Q: The target is a general stress protein from Bacillaceae: MKQIHSIEEFNSILEEKSPAFLLKHSTTCPVSQAAYEEYESFTSSNSSVPAYFLTVQDARPVSNHVAEEYHIKHESPQAILFLNKDVVWHASHWKITEDSLAKAVSENS

The starting binder is a nanobody, numbered sequentially along its chain: QLQLVESGGGLVQAGGSMRLSCAASRNSDIDAWGWHRQAPGKQRELVAKISRRTTYYADSVKGRFTISRDNTKNTVYLQMNSLKVEDTAVYYCAALDSRTLEEYWGQGTQVTVSS

Folding the sequences together gives this model.
């Protein structure tokens, strides 16, 4: 999985990739660390969907842009699945698991 | 419908220990279990989570609480040691069904820590 740092990177991903995952990660939050580990484990075993992450501390403008553009309440941790430049699934906090990520792909692909 | 039954709550003195249990009403494949708590006038917070490969603890309980699961009994446990007055809350068990990813909640059990 790859870290993004700018709105330009985010927009480029959505122009070039469908479907694609984004994780909003907070480096100071243990809940987010648990979600990050689930996300890393899933994406390393399932390379069919390109996976990206941002840290809110590093990329708050990108985090805000995603929330505003797609009308999704900002939460951290938050996993989002995009398909054809649209949000088709998201989950936050303790609901981010390998199984929930796998189900999101199977139901929206 | 899956039902979660919590047990083990009650009154305990500060510094003491208590073990909570939560059992699912039938054999279900559970993705993750969570223990949440809600103190008077506060928002419900995740205290501990156990999934297939990871565990999580809130900073306020790390080192004092241990979550564990017994998949053969469809049961999750929360061992609470070195209890503090600020641990006083209603504790809720939550489960995430592996197949449907639906969220199920127990009715809650009161834990009261007296000084």
């Amino acid at each position: 999985m790859k870290q993004i740092h700018s709105i330009e990177e985010f927009n480029s991903i959505l122009e070039e990739k469908s479907p694609a995952f984004l994780l909003k990660h907070s480096t100071t939050c243990p809940v987010s660390q648990a979600a990050y580990e689930e996300y890393e484990s899933f994406t390393s075993s399932n390379s069919s969907v390109p996976a990206y992450f941002l840290t809110v501390q590093d990329a708050r403008p990108v985090s805000n842009h995603v929330a505003e553009e797609y009308h999704i309440k900002h939460e951290s941790p938050q996993a989002i699945l995009f398909l054809n430049k649209d949000v088709v699934w998201h989950a936050s906090h303790w609901k981010i698991t390998e199984d929930s990520l796998a189900k999101a792909v199977s139901e929206n692909s | 419908q899956l039902q979660l039954v919590e047990s083990g709550g009650g009154l305990v003195q500060a510094g003491g220990s208590m073990r909570l249990s939560c059992a699912a009403s039938r054999n279900s494949d559970i993705d993750a279990w969570g223990w949440h708590r809600q103190a008077p006038g506060k928002q419900r917070e995740l205290v501990a989570k156990i999934s297939r490969r990871t565990t999580y603890y809130a900073d306020s309980v790390k080192g004092r609480f241990t979550i564990s699961r017994d998949n053969t009994k469809n049961t999750v446990y929360l061992q609470m040691n070195s209890l503090k007055v600020e641990d006083t809350a209603v504790y809720y068990c939550a489960a995430l069904d592996s197949r449907t990813l639906e969220e199920y909640w127990g009715q809650g059990t009161q834990v009261t820590v007296s000084s």

A: Every structure and binding outcome here comes from computation, not experiment.

Q: The first round is A32F. The binder's Ala32, in CDR1, only grazes target Trp94 and Thr97. What happens?

A: The change is predicted to be severely damaging, and no reliable pose emerges. There is probably too little room for a ring. The starting design remains the current lead.

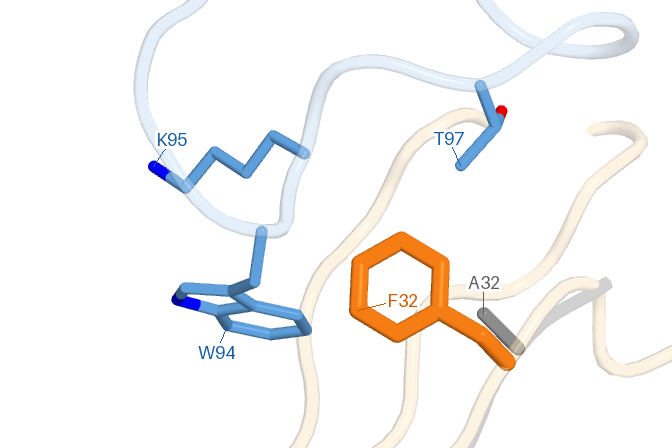
A32F near target Trp94, Lys95 and Thr97, with the old side chain gray, the new one orange and target residues blue. In every panel, a dashed line is a polar contact in that particular model; the text counts only contacts that most of the models share.

Q: What about Y56F in CDR2, where the tyrosine rests on target Pro30 and Ala34?

A: This variant is predicted to bind more tightly and becomes the current lead. Phe56 keeps both contacts and adds target Gln33, although binder Glu103 loses its salt bridge to target Lys95. This largely nonpolar patch may suit a ring without a hydroxyl.

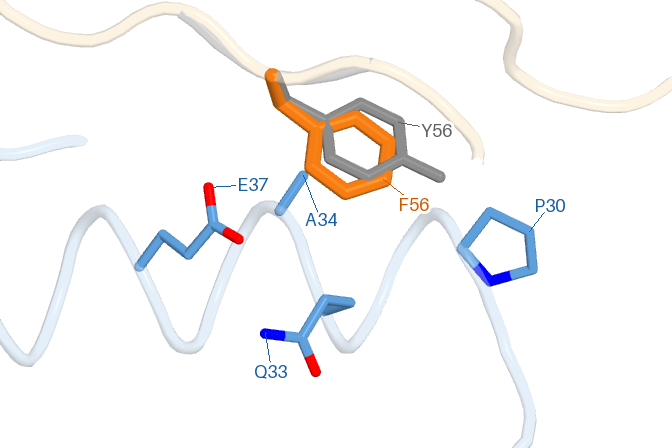
Y56F beside target Pro30, Gln33, Ala34 and Glu37, with the old binder overlaid on the new pose.

Q: Nearby, binder Thr54 touches target Glu38 and hydrogen-bonds to Glu98. How does T54I fare?

A: It is predicted to be advantageous and is kept. Ile54 lies against target Glu37, Glu38 and Ser41, so broader packing along the helix seems to outweigh the lost hydrogen bond.

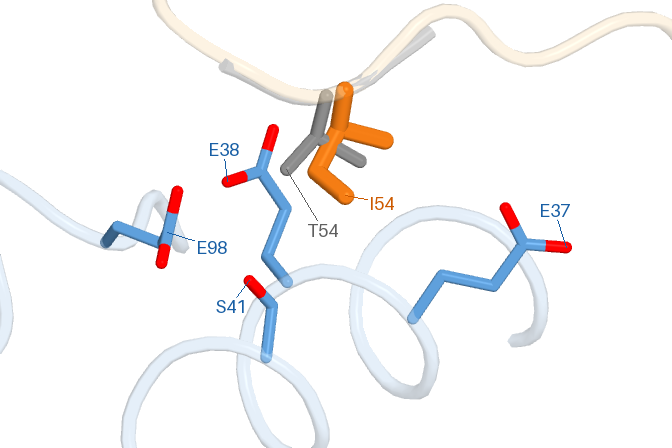
T54I with target Glu37, Glu38, Ser41 and Glu98.

Q: In CDR3, Glu103 now contacts target Trp94 and Lys95, hydrogen-bonding to the former. What does E103D do?

A: Tighter binding is predicted, so it carries forward. Asp103 retains those contacts and restores the salt bridge to Lys95, while binder His36 settles against Trp94. The shorter side chain may position its charge better.

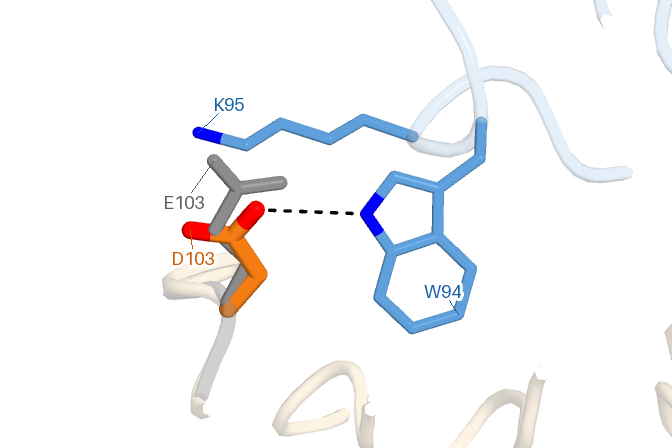
E103D with target Trp94 and Lys95.

Q: Binder Leu96, also in CDR3, leans on those same two target residues. And L96W?

A: It is predicted to bind more weakly, so leucine stays. Trp96 keeps both contacts and hydrogen-bonds to the backbone of target Lys95. However, CDR1 trades target Thr97 for Ser100 and Lys103, and binder Leu46 leaves target Val31. The bulky ring may push the binder out of its better fit.

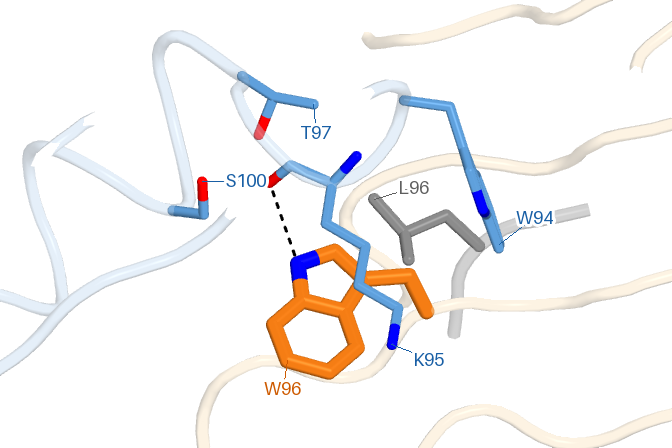
L96W among target Trp94, Lys95, Thr97 and Ser100.

Q: This round pairs T55I with D103V. Thr55 in CDR2 skims target Glu37, while binder Asp103 has its hydrogen bond to target Trp94 and salt bridge to Lys95. What follows?

A: The pair is predicted to be advantageous, and both join the current lead. Ile55 still only skims Glu37, and Val103 sits against Trp94 and Lys95 without either polar bond. Binder Lys49 also loses its links to target Glu38 and the Ile96 backbone. These contacts don't explain the gain, and neither change can be credited alone.

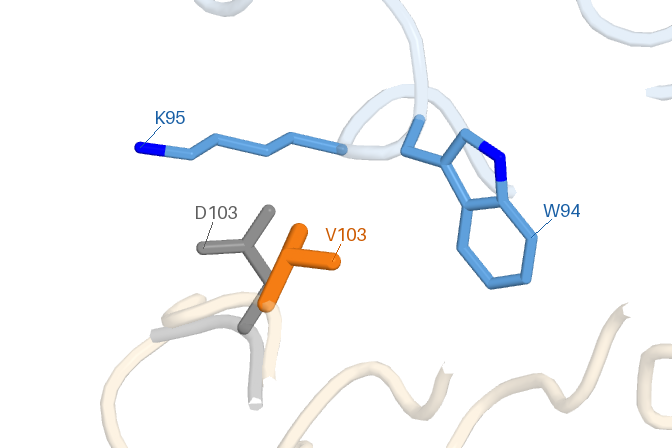
D103V with target Trp94 and Lys95.

Q: Ser28 in CDR1 makes no lasting contact with the target. What comes of S28I?

A: It is predicted to be tolerated, with binding about the same, and is not kept. Isoleucine finds no steady partner either, which probably explains why.

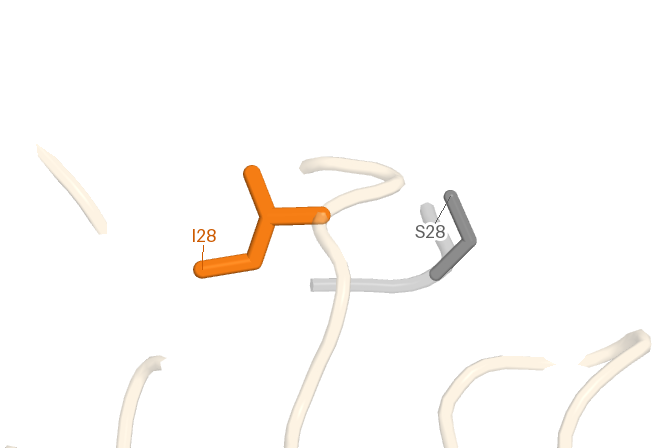
S28I, with the old binder overlaid on the new pose and no target residue near enough to draw.

Q: How about G34A with R99T? Gly34 in CDR1 lightly brushes target Trp94, as Arg99 in CDR3 does target Lys103.

A: The variant is predicted to bind far more weakly and is dropped. Ala34 presses on Trp94, while Thr99 only grazes target Lys103 and Glu107. Binder Lys49 regains its salt bridge to target Glu38 but loses its hydrogen bond to the Trp94 backbone. The added methyl may crowd Trp94, though this round cannot separate the changes.

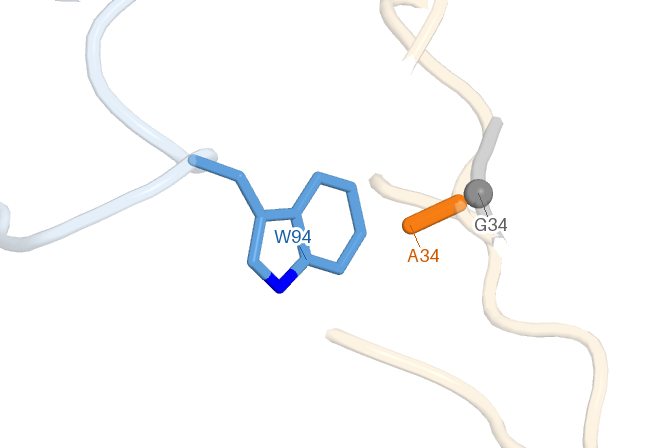
G34A beside target Trp94, with the old binder overlaid on the new pose.

Q: And R99S alone, replacing that arginine and its faint contact with target Lys103?

A: Predicted binding is essentially unchanged, and the current lead stands. Ser99 is just as peripheral, though binder Ser98 gains a hydrogen bond to Lys103. Arginine thus seems dispensable, which casts suspicion on G34A in the previous round, although serine is not threonine.

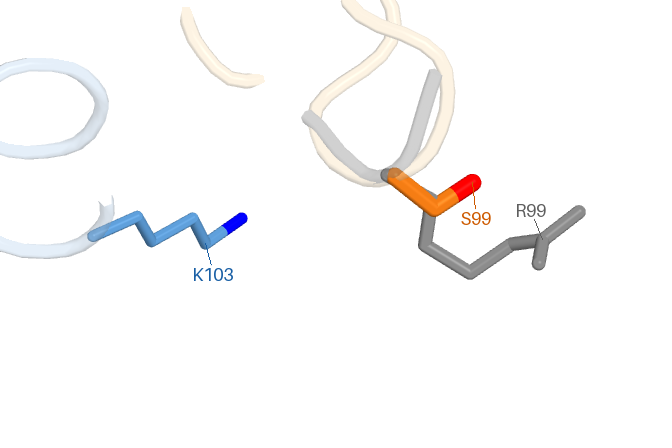
R99S near target Lys103.

Q: Lys49 in CDR2 lies against target Trp94 and hydrogen-bonds to its backbone. What does K49V do?

A: It is predicted to be severely damaging and is discarded. No dependable pose is found. Valine is short and has no side-chain donor, so it plausibly removes an anchor.

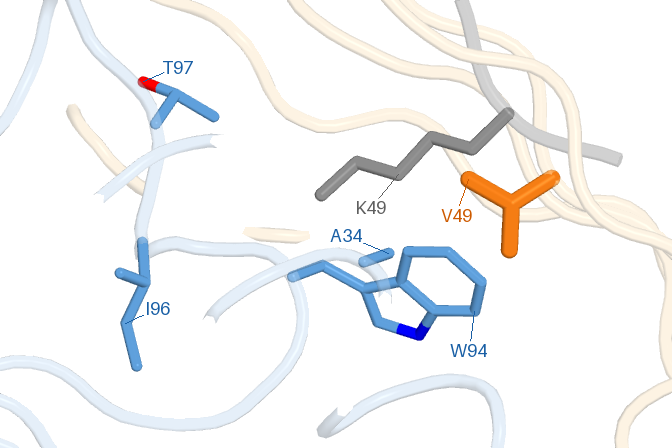
K49V with target Ala34, Trp94, Ile96 and Thr97.

Q: R52P and F56L come together in CDR2. Arg52 forms a salt bridge with target Asp99, and Phe56 covers target Pro30, Gln33 and Ala34. What is the result?

A: Much weaker binding is predicted, so neither is kept, and the pose is uncertain. Proline removes the charge and may distort the loop, while leucine offers less flat surface. Either or both could be responsible.

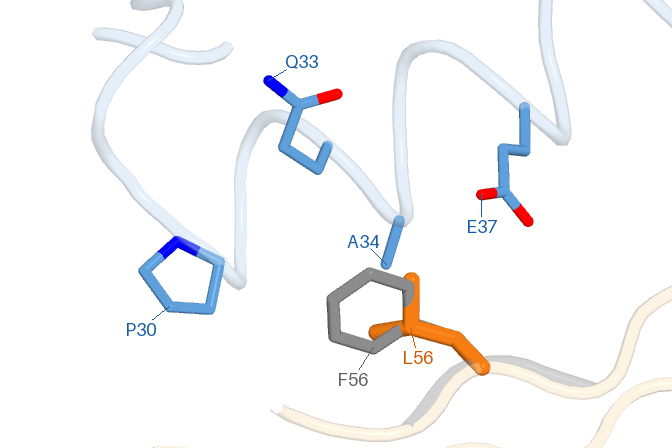
F56L by target Pro30, Gln33, Ala34 and Glu37, with the variant overlaid on the earlier design's pose.

Q: Asp31 in CDR1 touches and hydrogen-bonds to target Thr97, close to the like charge of target Asp99. How does D31S fare?

A: It is predicted to bind more weakly, so aspartate stays. Ser31 loses Thr97 and merely brushes Asp99. Holding Thr97 may matter more than easing the repulsion.

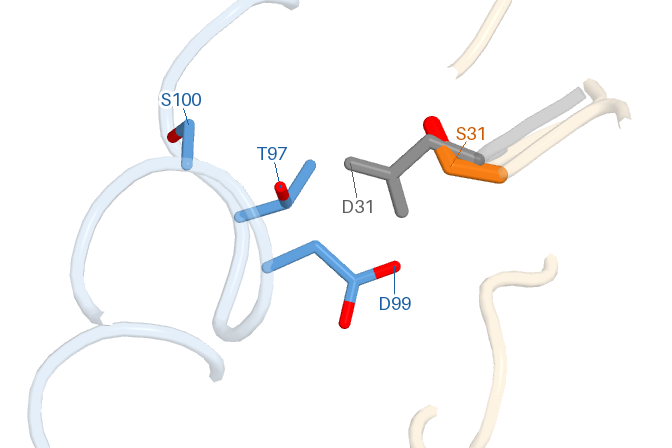
D31S with target Thr97, Asp99 and Ser100.

Q: Binder Trp33, also in CDR1, has only marginal contact with target Trp94. What about W33M?

A: The change is predicted to be advantageous and enters the current lead. Met33 hardly touches Trp94 either, but binder Ala32 now packs against it. The benefit may be indirect, with a slimmer side chain letting the loop settle.

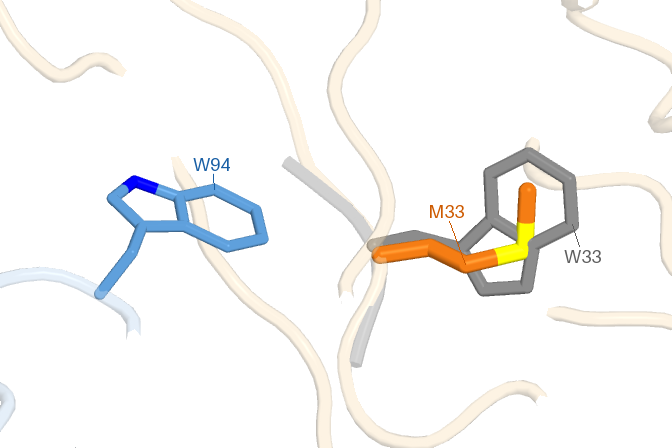
W33M near target Trp94.

Q: Ser98 in CDR3 hydrogen-bonds through its backbone to target Lys103. And S98Y?

A: It is predicted to be tolerated, without clear gain, and is left out. Tyr98 rests on target Asp99 and Lys103 but gives up the hydrogen bond, apparently an even trade.

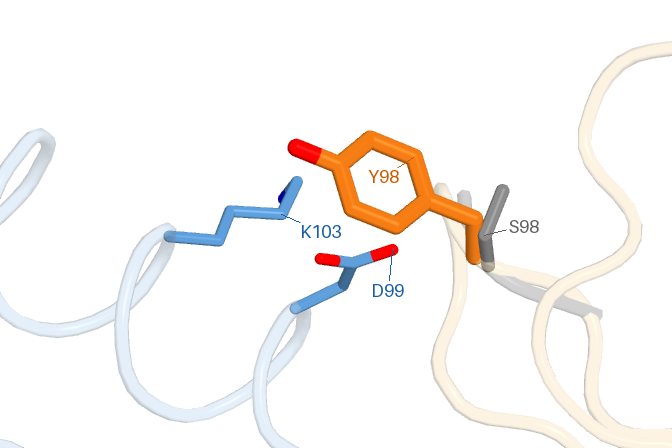
S98Y with target Asp99 and Lys103.

Q: What of D31T with V103T? Binder Asp31 still holds target Thr97, and binder Val103 now only skims target Trp94 and Lys95.

A: Together they are predicted to be severely damaging, and both are dropped. Thr31 hydrogen-bonds to target Thr97 and Asp99, and Thr103 to target Trp94. Yet binder Leu46 leaves target Pro30 and Val31 for Trp94, and binder Arg53 loses its bond to target Ser41. The new bonds may cost the wider fit, but neither change can be singled out.

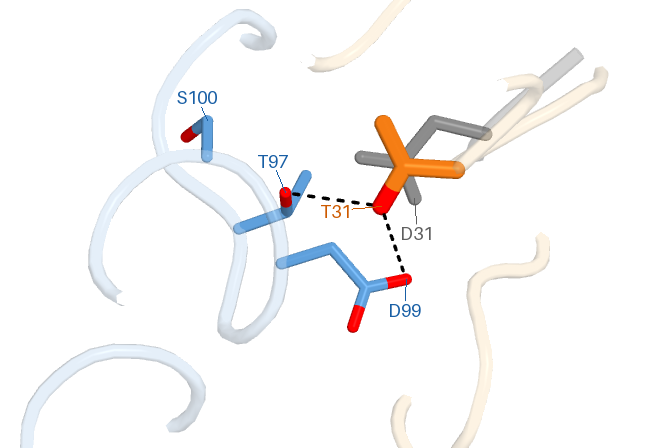
D31T with target Thr97, Asp99 and Ser100.

Q: How does K49I fare, replacing the binder lysine that meets target Trp94 and bonds to its backbone?

A: It is predicted to bind far more weakly, so lysine stays. Ile49 touches Trp94 without the hydrogen bond. Despite new packing elsewhere, binder Leu46 loses target Pro30 and Val31, and binder Arg53 loses target Ser45. Taken with K49V, this suggests that nonpolar contact cannot replace lysine's reach and amino group.

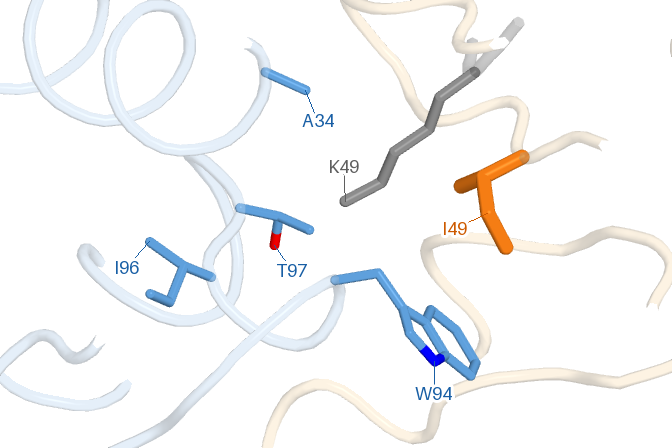
K49I with target Ala34, Trp94, Ile96 and Thr97.

Q: Which design comes out best overall?

A: The one carrying W33M, T54I, T55I, Y56F and E103V, which is predicted to bind far more tightly than the start: QLQLVESGGGLVQAGGSMRLSCAASRNSDIDAMGWHRQAPGKQRELVAKISRRIIFYADSVKGRFTISRDNTKNTVYLQMNSLKVEDTAVYYCAALDSRTLEVYWGQGTQVTVSS

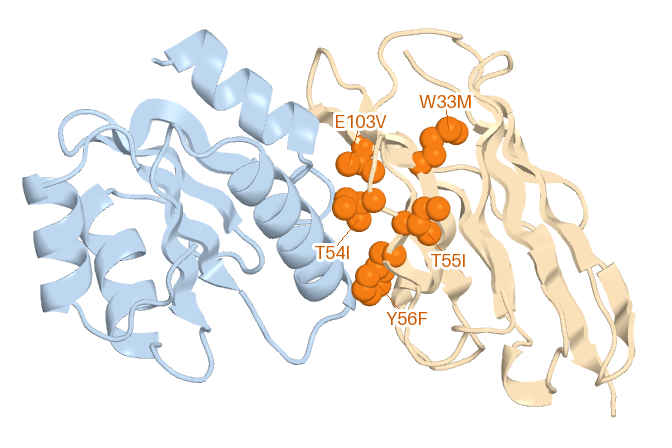
The final complex, with the target pale blue, the binder pale orange and the changed side chains as orange spheres.

Q: What does this target want from a binder?

A: The predictions favor surrounding target Trp94 with binder Ala32, His36 and Ala94, with Lys49 bonding to its backbone and Leu96 against neighboring target Lys95. Along the helix, they favor nonpolar binder side chains: Leu46 on target Pro30 and Val31, Phe56 on Pro30, Gln33 and Ala34, and Ile54 on Glu38 and Ser41.

Polar partners complete the modelled interface, with binder Asp31, Arg52 and Arg53 meeting target Thr97, Asp99 and Glu98, respectively. In the binder, methionine is preferred to tryptophan at 33, position 103 need not be charged, at least alongside Ile55, and 28, 98 and 99 allow some variation.

The predictions argue against large rings at binder positions 32 and 96, branched nonpolar residues at 49, serine at 31 and possibly added bulk at 34. Extra hydrogen bonds do not ensure tighter predicted binding when established contacts are lost elsewhere.